Worked example: a nanobody against a bacterial DNA ligase

The target is DNA ligase from Tetragenococcus muriaticus, an enzyme that seals breaks in the DNA backbone; the sequence shown may be a single domain of it.

Target sequence: MAEVDSVFKDQTVVLTGKLNHYTRADAKNRIENLGGKVTESVSQSTDIVVAGEDAGSKLTKAQDLNITVWNEDQMVEAFEDSST

The binder is a nanobody, a single antibody domain that reaches its target through three loops, CDR1, CDR2 and CDR3. Residues are numbered sequentially along each chain.

Starting design: QVQLQESGGGLVQTGGSLRLSCKASGRTRLLNAIAWSRQAPGKQREFVASINVAFGFTYYSGSVKGRFTVSRDNAKETVYLQMNDLKPEDSAVYYCAANVPGLRRRRGGDYDYWGRGTQVTVSS

The two are predicted to dock like this:
Amino acid sequence: MAEVDSVFKDQTVVLTGKLNHYTRADAKNRIENLGGKVTESVSQSTDIVVAGEDAGSKLTKAQDLNITVWNEDQMVEAFEDSST
Amino acid sequence: QVQLQESGGGLVQTGGSLRLSCKASGRTRLLNAIAWSRQAPGKQREFVASINVAFGFTYYSGSVKGRFTVSRDNAKETVYLQMNDLKPEDSAVYYCAANVPGLRRRRGGDYDYWGRGTQVTVSS
Repeated sequence: MAEVDSVFKDQTVVLTGKLNHYTRADAKNRIENLGGKVTESVSQSTDIVVAGEDAGSKLTKAQDLNITVWNEDQMVEAFEDSST
Repeated sequence: QVQLQESGGGLVQTGGSLRLSCKASGRTRLLNAIAWSRQAPGKQREFVASINVAFGFTYYSGSVKGRFTVSRDNAKETVYLQMNDLKPEDSAVYYCAANVPGLRRRRGGDYDYWGRGTQVTVSS
């Protein structure tokens, strides 16, 4: 398809904490294939933070900046919802 | 694909308390937040409070901070707004709203899904 139709399209995503269903590399690849961009730092330009276990300071920063925060199960659901 | 249904509105005296409920149903698993907004006659709709679905952190407008508390019962997919120390200026239709990342735009009224609203009237 020329355009990707997903919640990740044109979204800047930060992954943090330990993921149980994906490695960070696999999650990054899947997000990028769905039209998203994965960065390492949380900033005001970050659209989504996906927080696994022991997420630490990046989760706190996302909360302080009022950035969308998902857990890993929500990310996985979004991956599956995009594939129909 | 998300339905939101508010309840708990009514008439209450100044200084009183009221608890609103918002039940979410349908495809709720990708929601970022569930929020409360309100609209008084002749005024623009304004943000009241919100709660993040995954982690439970909360946000409040300055006009209600310290008086209102938003909370969530995960088992029932229900969000509550506990309103204490009510004032006549809190009288409004209160709406439940929710958003999904990527559909959206801005905060403060840019929600993807809205309920029908419930009337809160605070008498002097």

The site on the target mixed greasy and polar surface. Val7, Ile48, Ala51, Leu59, Val69, Trp70 and Ala78 offered nonpolar patches, Glu77 and Asp81 carried negative charge, and exposed backbone at Gln63, Val69, Trp70 and Gln74 could hydrogen-bond. In the starting design, CDR1 lay along Trp70, Gln74, Glu77 and Asp81, CDR2 covered the ground from Ala51 to Asn71, and CDR3 reached Ile48, Thr68 and Trp70. Both the structures and the verdict on each step came from computation, not from measurement, so whether any of these designs really binds is unknown. Each step was compared with the best design so far.

Step 1. The replacement was P101D, in CDR3, made on the starting design. It was a poorer predicted binder, and the starting design stayed in place. Pro101 had rested against the target's Ile48, Thr68 and Trp70. Asp101 could not be placed reliably in the model, so its contacts are unknown. A likely reason is that a charged side chain suits this largely nonpolar patch less well than proline.

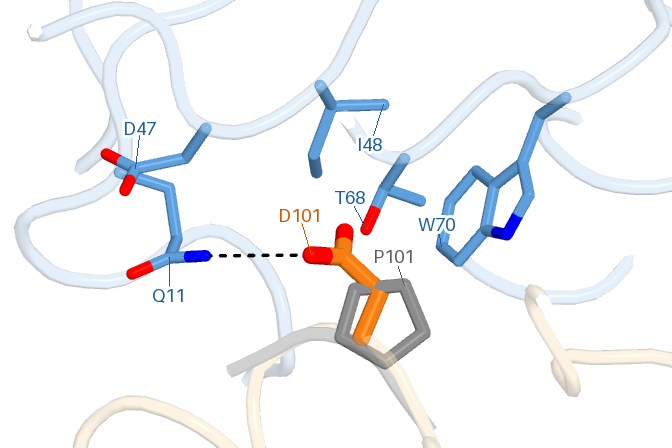
Close-up of P101D, with the old side chain in gray, the new one in orange and target residues, including Ile48, Thr68 and Trp70, in blue. The close-ups each come from a single predicted structure, whose polar contacts are dashed; a bond that most other predictions lack is treated as absent in the text.

Step 2. R29F, in CDR1, was the only replacement. Predicted affinity rose by a large margin, and Phe29 was carried forward. Arg29 had formed a salt bridge with the target's Glu77. Phe29 gave that up but lay against Val7, Glu77, Ala78 and Asp81, while its backbone kept a hydrogen bond to Gln74. The binder also shifted, and Leu30 exchanged contacts with Gln74, Glu77 and Ala78 for one with Val7. The aromatic ring probably gained more from the nonpolar surface of Val7 and Ala78 than the lost charge pairing had supplied.

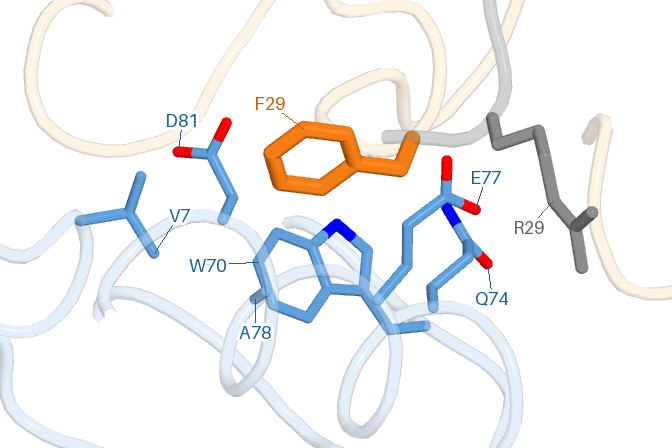
Close-up of R29F beside target residues Val7, Gln74, Glu77, Ala78 and Asp81.

Step 3. Two replacements were made together: R27N in CDR1 and F57T in CDR2. Predicted affinity fell sharply, and neither was kept. Arg27 had formed a salt bridge with the target's Asp81, and Phe57 had packed on Leu59 and Gln63. Neither new residue had a dependable position in the model. Asparagine has no charge to offer Asp81, and threonine is much smaller than phenylalanine; either loss could have contributed, and the pair does not separate them.

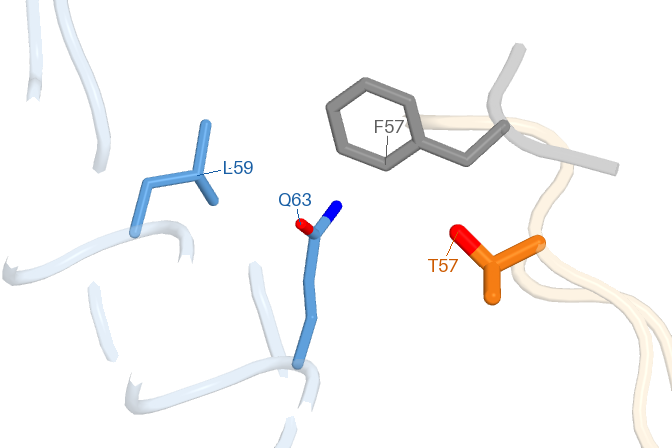
Close-up of F57T beside target residues Leu59 and Gln63.

Step 4. F55M, in CDR2, was combined with L103R, in CDR3. The pair was a better predicted binder and became part of the best design so far. Phe55 had covered the target's Ala51, Val69, Trp70 and Asn71, whereas Met55 kept only Ala51. Nearby, the Asn52 side chain gained a hydrogen bond to the backbone of Val69, and Ala54 now packed on Trp70. Residue 103 had no lasting contact before or after. The neighbors' gains may have outweighed what Phe55 gave up, but the share due to each replacement is unknown.

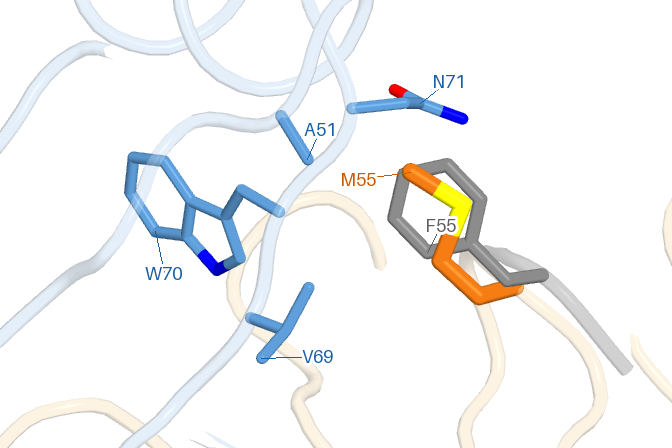
Close-up of F55M beside target residues Ala51, Val69, Trp70 and Asn71.

Step 5. N32T, in CDR1, was paired with F57T, in CDR2. The result was a much poorer predicted binder, and the best design so far was unchanged. Asn32 had packed on the target's Thr68, its side chain hydrogen-bonding to the backbone of Val69; Phe57 had lain against Gln63. The model settled on no clear position for either threonine. F57T had now appeared in two heavily losing pairs, which counts against it without isolating it.

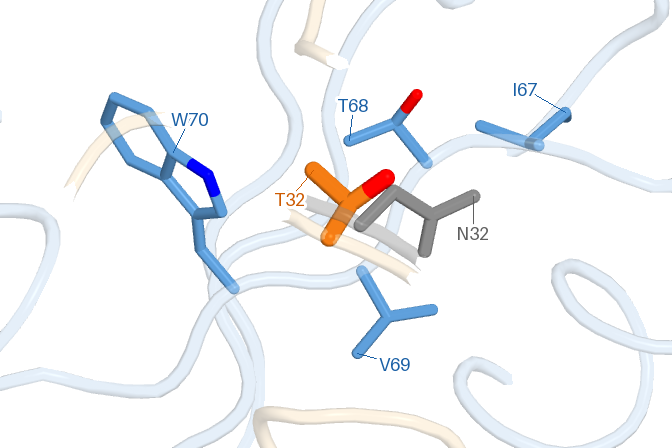
Close-up of N32T beside target residues Ile67, Thr68, Val69 and Trp70.

Step 6. F57Y was tested alone in CDR2. Predicted affinity was essentially unchanged, and Phe57 was retained. Both the old and the new side chain packed on the target's Gln63. Tyrosine keeps the aromatic ring and adds a hydroxyl, so the ring probably matters more here than the extra polar group.

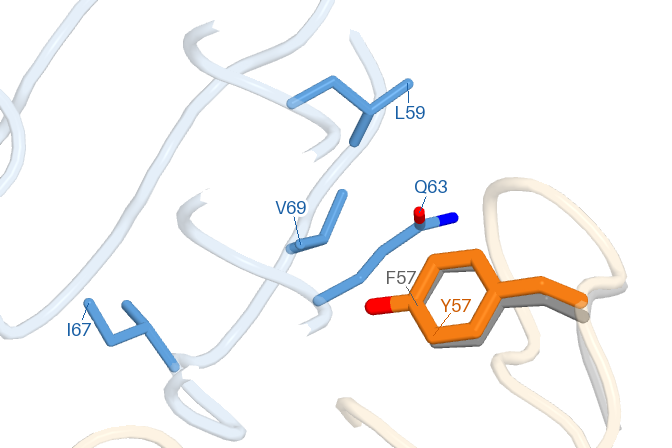
Close-up of F57Y beside target residues Leu59, Gln63, Ile67 and Val69.

Step 7. The replacements were F29R, in CDR1, which restored the starting residue, and N52Q, in CDR2. Predicted affinity dropped a long way, and both were discarded. Phe29 had packed on the target's Glu77, Ala78 and Asp81, and the Asn52 side chain had hydrogen-bonded to the backbone of Val69. The new contacts could not be read from the model. Step 2 had already favored phenylalanine over arginine, so F29R probably accounts for some of the fall; the part played by N52Q is open.

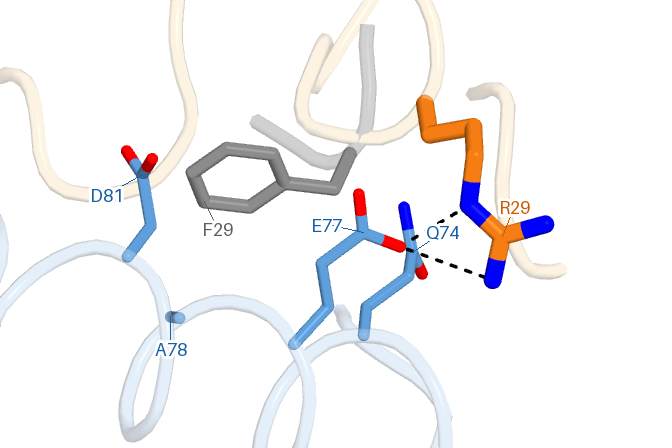
Close-up of F29R beside target residues Gln74, Glu77, Ala78 and Asp81.

Step 8. F29L, in CDR1, was joined by R106A, in CDR3. This was a far poorer predicted binder, and it was not adopted. Phe29 had held its place against Glu77, Ala78 and Asp81 of the target, while Arg106 had made only slight contact with Asn66. The modelled positions of Leu29 and Ala106 were uncertain. Leucine is greasy but lacks an aromatic ring, which may be why it did not substitute well, though the pairing leaves that unproven.

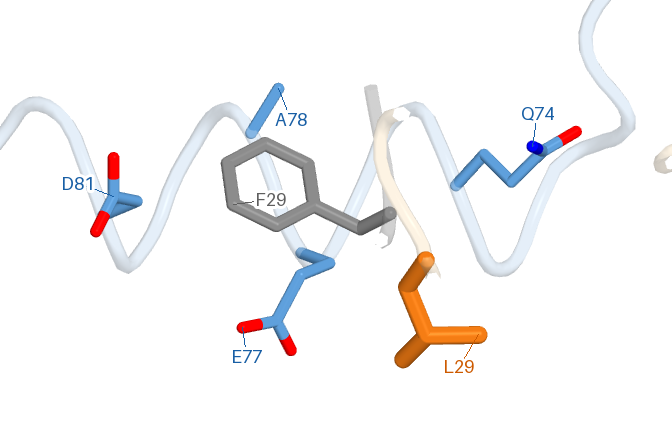
Close-up of F29L beside target residues Gln74, Glu77, Ala78 and Asp81.

Step 9. N32D, in CDR1, came with V100A, in CDR3. Predicted affinity fell by a wide margin, and the best design so far stood. Asp32 still packed on the target's Thr68 but lost the hydrogen bond to the backbone of Val69, and Asn52 lost its own bond there. Val100 had only grazed Thr68, and Ala100 missed it; Pro101 let go of Ile48 and Thr68. New contacts from Met55 to Leu59 and from the Gly102 backbone to Thr68 evidently did not compensate. The lost hydrogen bonds are a plausible cause, but the pair cannot be split.

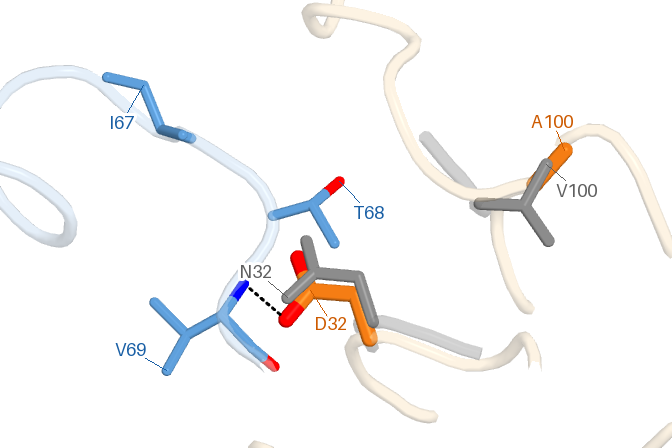
Close-up of N32D and V100A beside target residues Ile67, Thr68 and Val69.

Step 10. A54N was the sole replacement, in CDR2. It was a much poorer predicted binder, and Ala54 remained. Ala54 had packed on the target's Trp70 and Asn71; no trustworthy position emerged for Asn54. Asparagine is larger and more polar than alanine, and either property could be unwelcome beside Trp70.

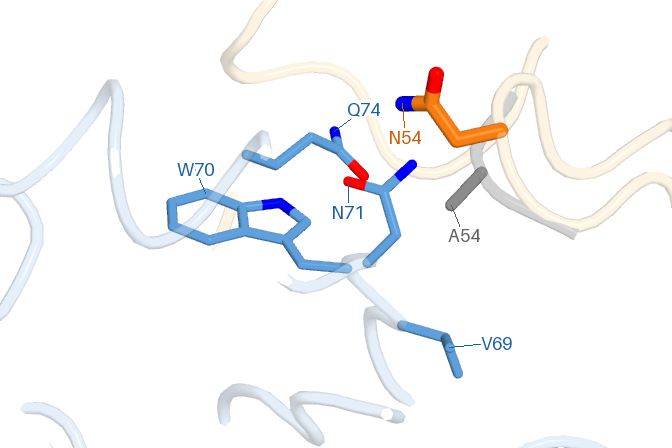
Close-up of A54N beside target residues Val69, Trp70, Asn71 and Gln74.

Step 11. Y59F, in CDR2, and R103T, in CDR3, were introduced together. Predicted affinity fell, though not drastically, and both were dropped. Tyr59 had made only a light contact with the target's Gln63, which Phe59 lost. Residue 103 had no lasting contact in either version. Contacts this slight do not explain the result.

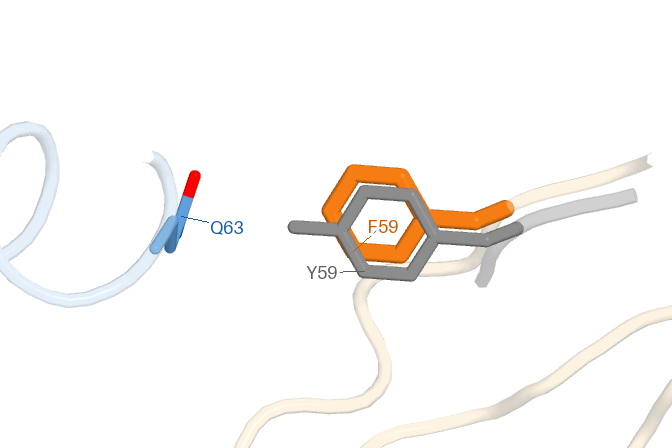
Close-up of Y59F beside target residue Gln63.

Step 12. The replacements were L30G, in CDR1, and P101R, in CDR3. The pair was a far poorer predicted binder and was set aside. Leu30 had packed on the target's Val7 and Trp70, with a backbone hydrogen bond to Trp70, and Pro101 had rested on Ile48, Thr68 and Trp70. The model left both new residues unresolved. Glycine has no side chain with which to cover Val7 or Trp70, and arginine, like the aspartate of step 1, brings charge to a mostly nonpolar patch. Their separate effects are not known.

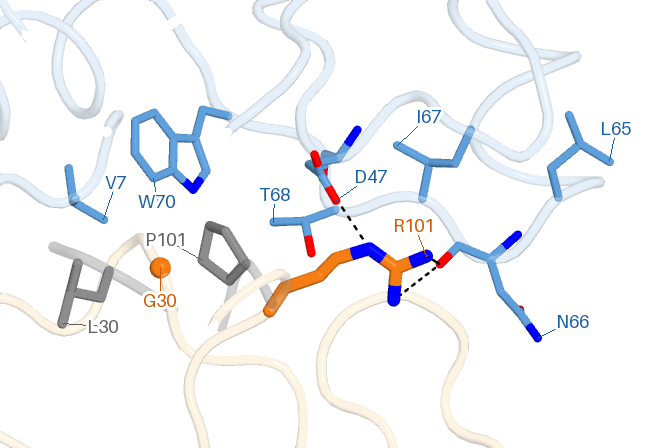
Close-up of P101R and L30G beside target residues including Val7, Thr68 and Trp70.

Step 13. L31I, in CDR1, was made with N99D, in CDR3. Predicted affinity rose, and both were carried forward. The backbone of residue 31 hydrogen-bonded to the target's Gln74 before and after, and residue 99 had no lasting contact in either form. The contacts therefore do not explain the gain, nor show which replacement supplied it.

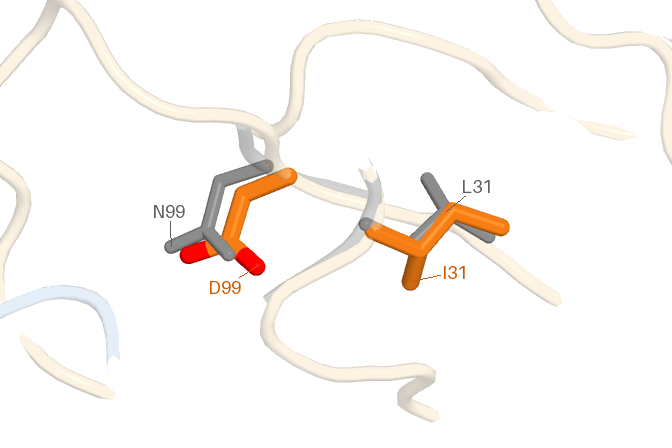
Close-up of L31I and N99D, with no target residue close enough to be drawn.

Step 14. Y59R was made alone in CDR2. Predicted affinity held steady, and Tyr59 stayed. Its light contact with the target's Gln63 disappeared, and Arg59 formed no lasting one. So little was at stake here that the position probably tolerates quite different side chains.

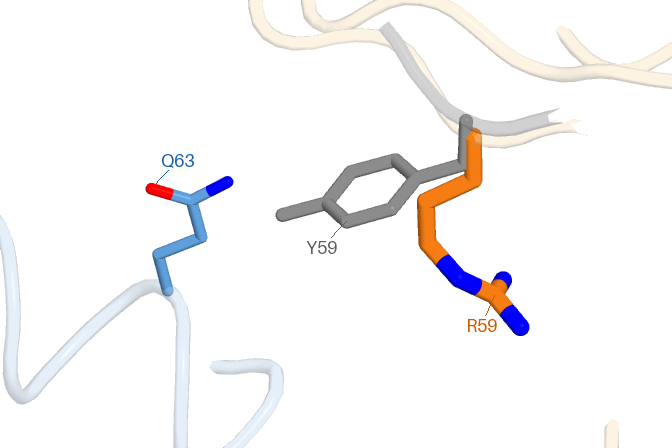
Close-up of Y59R beside target residue Gln63.

Step 15. F29R, in CDR1, returned alongside G102S, in CDR3. The outcome was a far poorer predicted binder, and neither was kept. Phe29 had again packed on the target's Glu77, Ala78 and Asp81; Gly102 had only brushed Gln11. The new residues had no reliable modelled position. The result agrees with step 2 in disfavoring arginine at position 29, while the effect of G102S remains unclear.

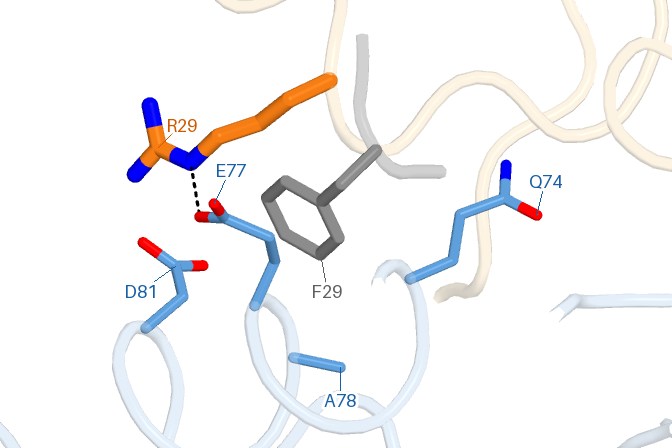
Close-up of F29R beside target residues Gln74, Glu77, Ala78 and Asp81.

Step 16. R27Q, in CDR1, was paired with G102M, in CDR3. Predicted affinity fell heavily, and the best design so far was unaltered. Arg27 had formed a salt bridge with the target's Asp81; Gln27 made a hydrogen bond to it instead. Residue 102 touched Gln11 only lightly in both versions. The loss of positive charge opposite Asp81 is the likelier cause, though G102M was not tested apart.

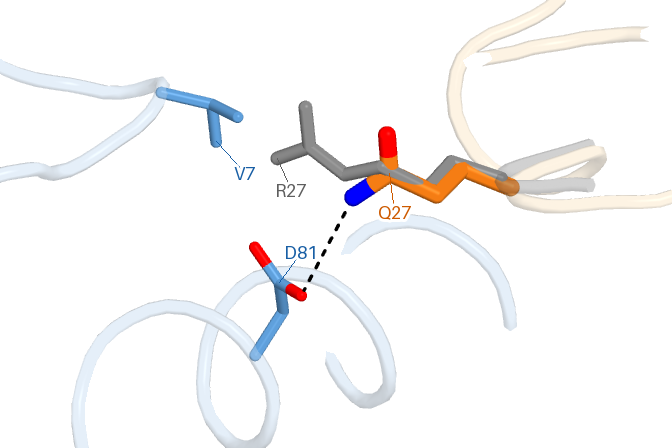
Close-up of R27Q beside target residues Val7 and Asp81.

Step 17. F29Y, in CDR1, accompanied P101G, in CDR3. This was a much poorer predicted binder, and both were rejected. Tyr29 preserved the contacts of Phe29 and added a hydrogen bond to the target's Asp81. Gly101, by contrast, lost Ile48 and only skimmed Thr68 and Trp70. The hydrogen bonds from the Leu30 backbone to Trp70 and from Asn52 to Val69 also vanished. Glycine's missing side chain is the more plausible culprit, but F29Y is not cleared.

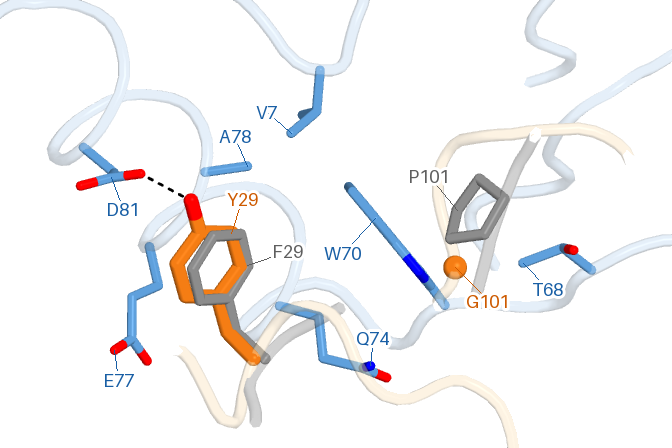
Close-up of F29Y and P101G beside target residues including Thr68, Trp70, Glu77, Ala78 and Asp81.

Step 18. L30Y, in CDR1, was combined with Y59R, in CDR2. Predicted affinity dropped sharply, and neither was retained. Tyr30 packed on the target's Val7 and Trp70 and kept the backbone hydrogen bond to Trp70, while Arg59 hydrogen-bonded to the backbone of Gln63. The contacts thus give no reason for the fall. Since Y59R alone had been neutral in step 14, suspicion rests on L30Y.

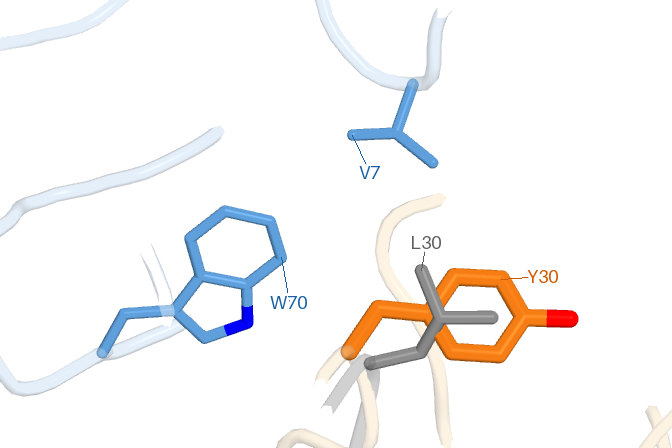
Close-up of L30Y beside target residues Val7 and Trp70.

Step 19. R104N and R106L were both in CDR3. The pair was a poorer predicted binder, and the arginines stayed. The Arg104 side chain had packed on the target's Gln44 and hydrogen-bonded to its backbone; Asn104 made no lasting contact. Residue 106 grazed Asn66 in both versions. The shorter reach of asparagine probably cost the Gln44 contact, although R106L may also have played a part.

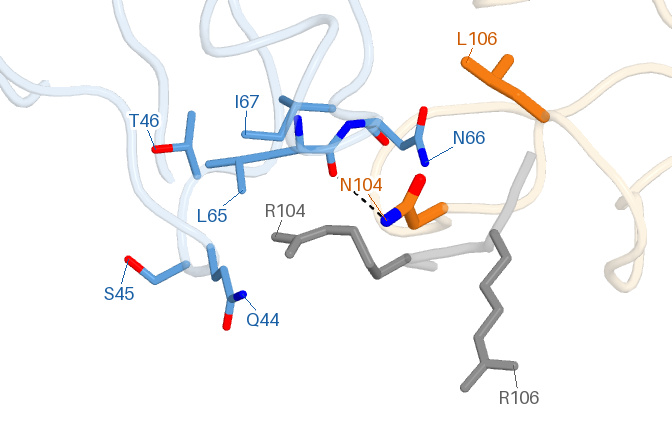
Close-up of R104N and R106L beside target residues including Gln44, Ser45 and Asn66.

The overall best design was the one reached at step 13, carrying R29F, F55M, L103R, L31I and N99D. It was a far better predicted binder than the starting design.

Final design: QVQLQESGGGLVQTGGSLRLSCKASGRTFLINAIAWSRQAPGKQREFVASINVAMGFTYYSGSVKGRFTVSRDNAKETVYLQMNDLKPEDSAVYYCAADVPGRRRRRGGDYDYWGRGTQVTVSS

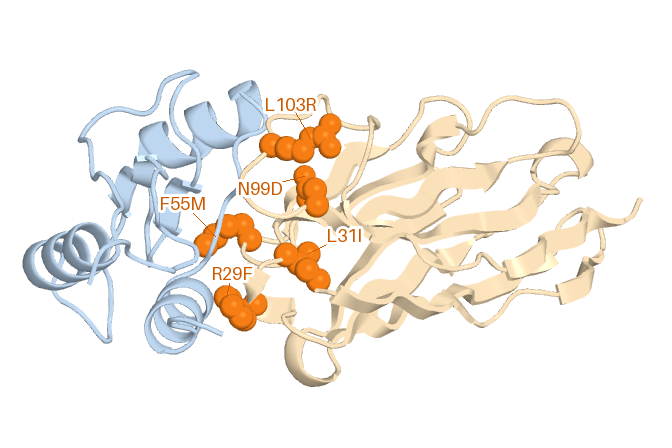
The whole final complex, with the target in pale blue, the binder in pale orange and the side chains that differ from the start as orange spheres.

What this target wants from a binder, as far as the predictions show, is a set of nonpolar contacts framed by a few polar ones. The clearest preference is for phenylalanine over arginine at position 29, against Val7, Ala78 and their charged neighbors. Position 54 favors a small alanine beside Trp70, and asparagine is best avoided. Position 101 favors proline over aspartate; arginine and glycine also fared badly there, but only in pairs. Position 57 accepts phenylalanine or tyrosine, while threonine lost in both of its pairs.

Other preferences are less certain. Arg27 appears to matter for its positive charge opposite Asp81, and Asn32 and Asn52 for their side-chain hydrogen bonds to the backbone of Val69. Leu30 seems best left alone, as does Arg104 over Gln44. Position 59 is permissive, at least toward arginine. The gains from F55M with L103R, and from L31I with N99D, belong to the pairs. The predictions favor keeping an aromatic ring near Ala78, positive charge facing Asp81 and small or nonpolar side chains around Trp70, and they caution against putting charge into the patch formed by Ile48, Thr68 and Trp70.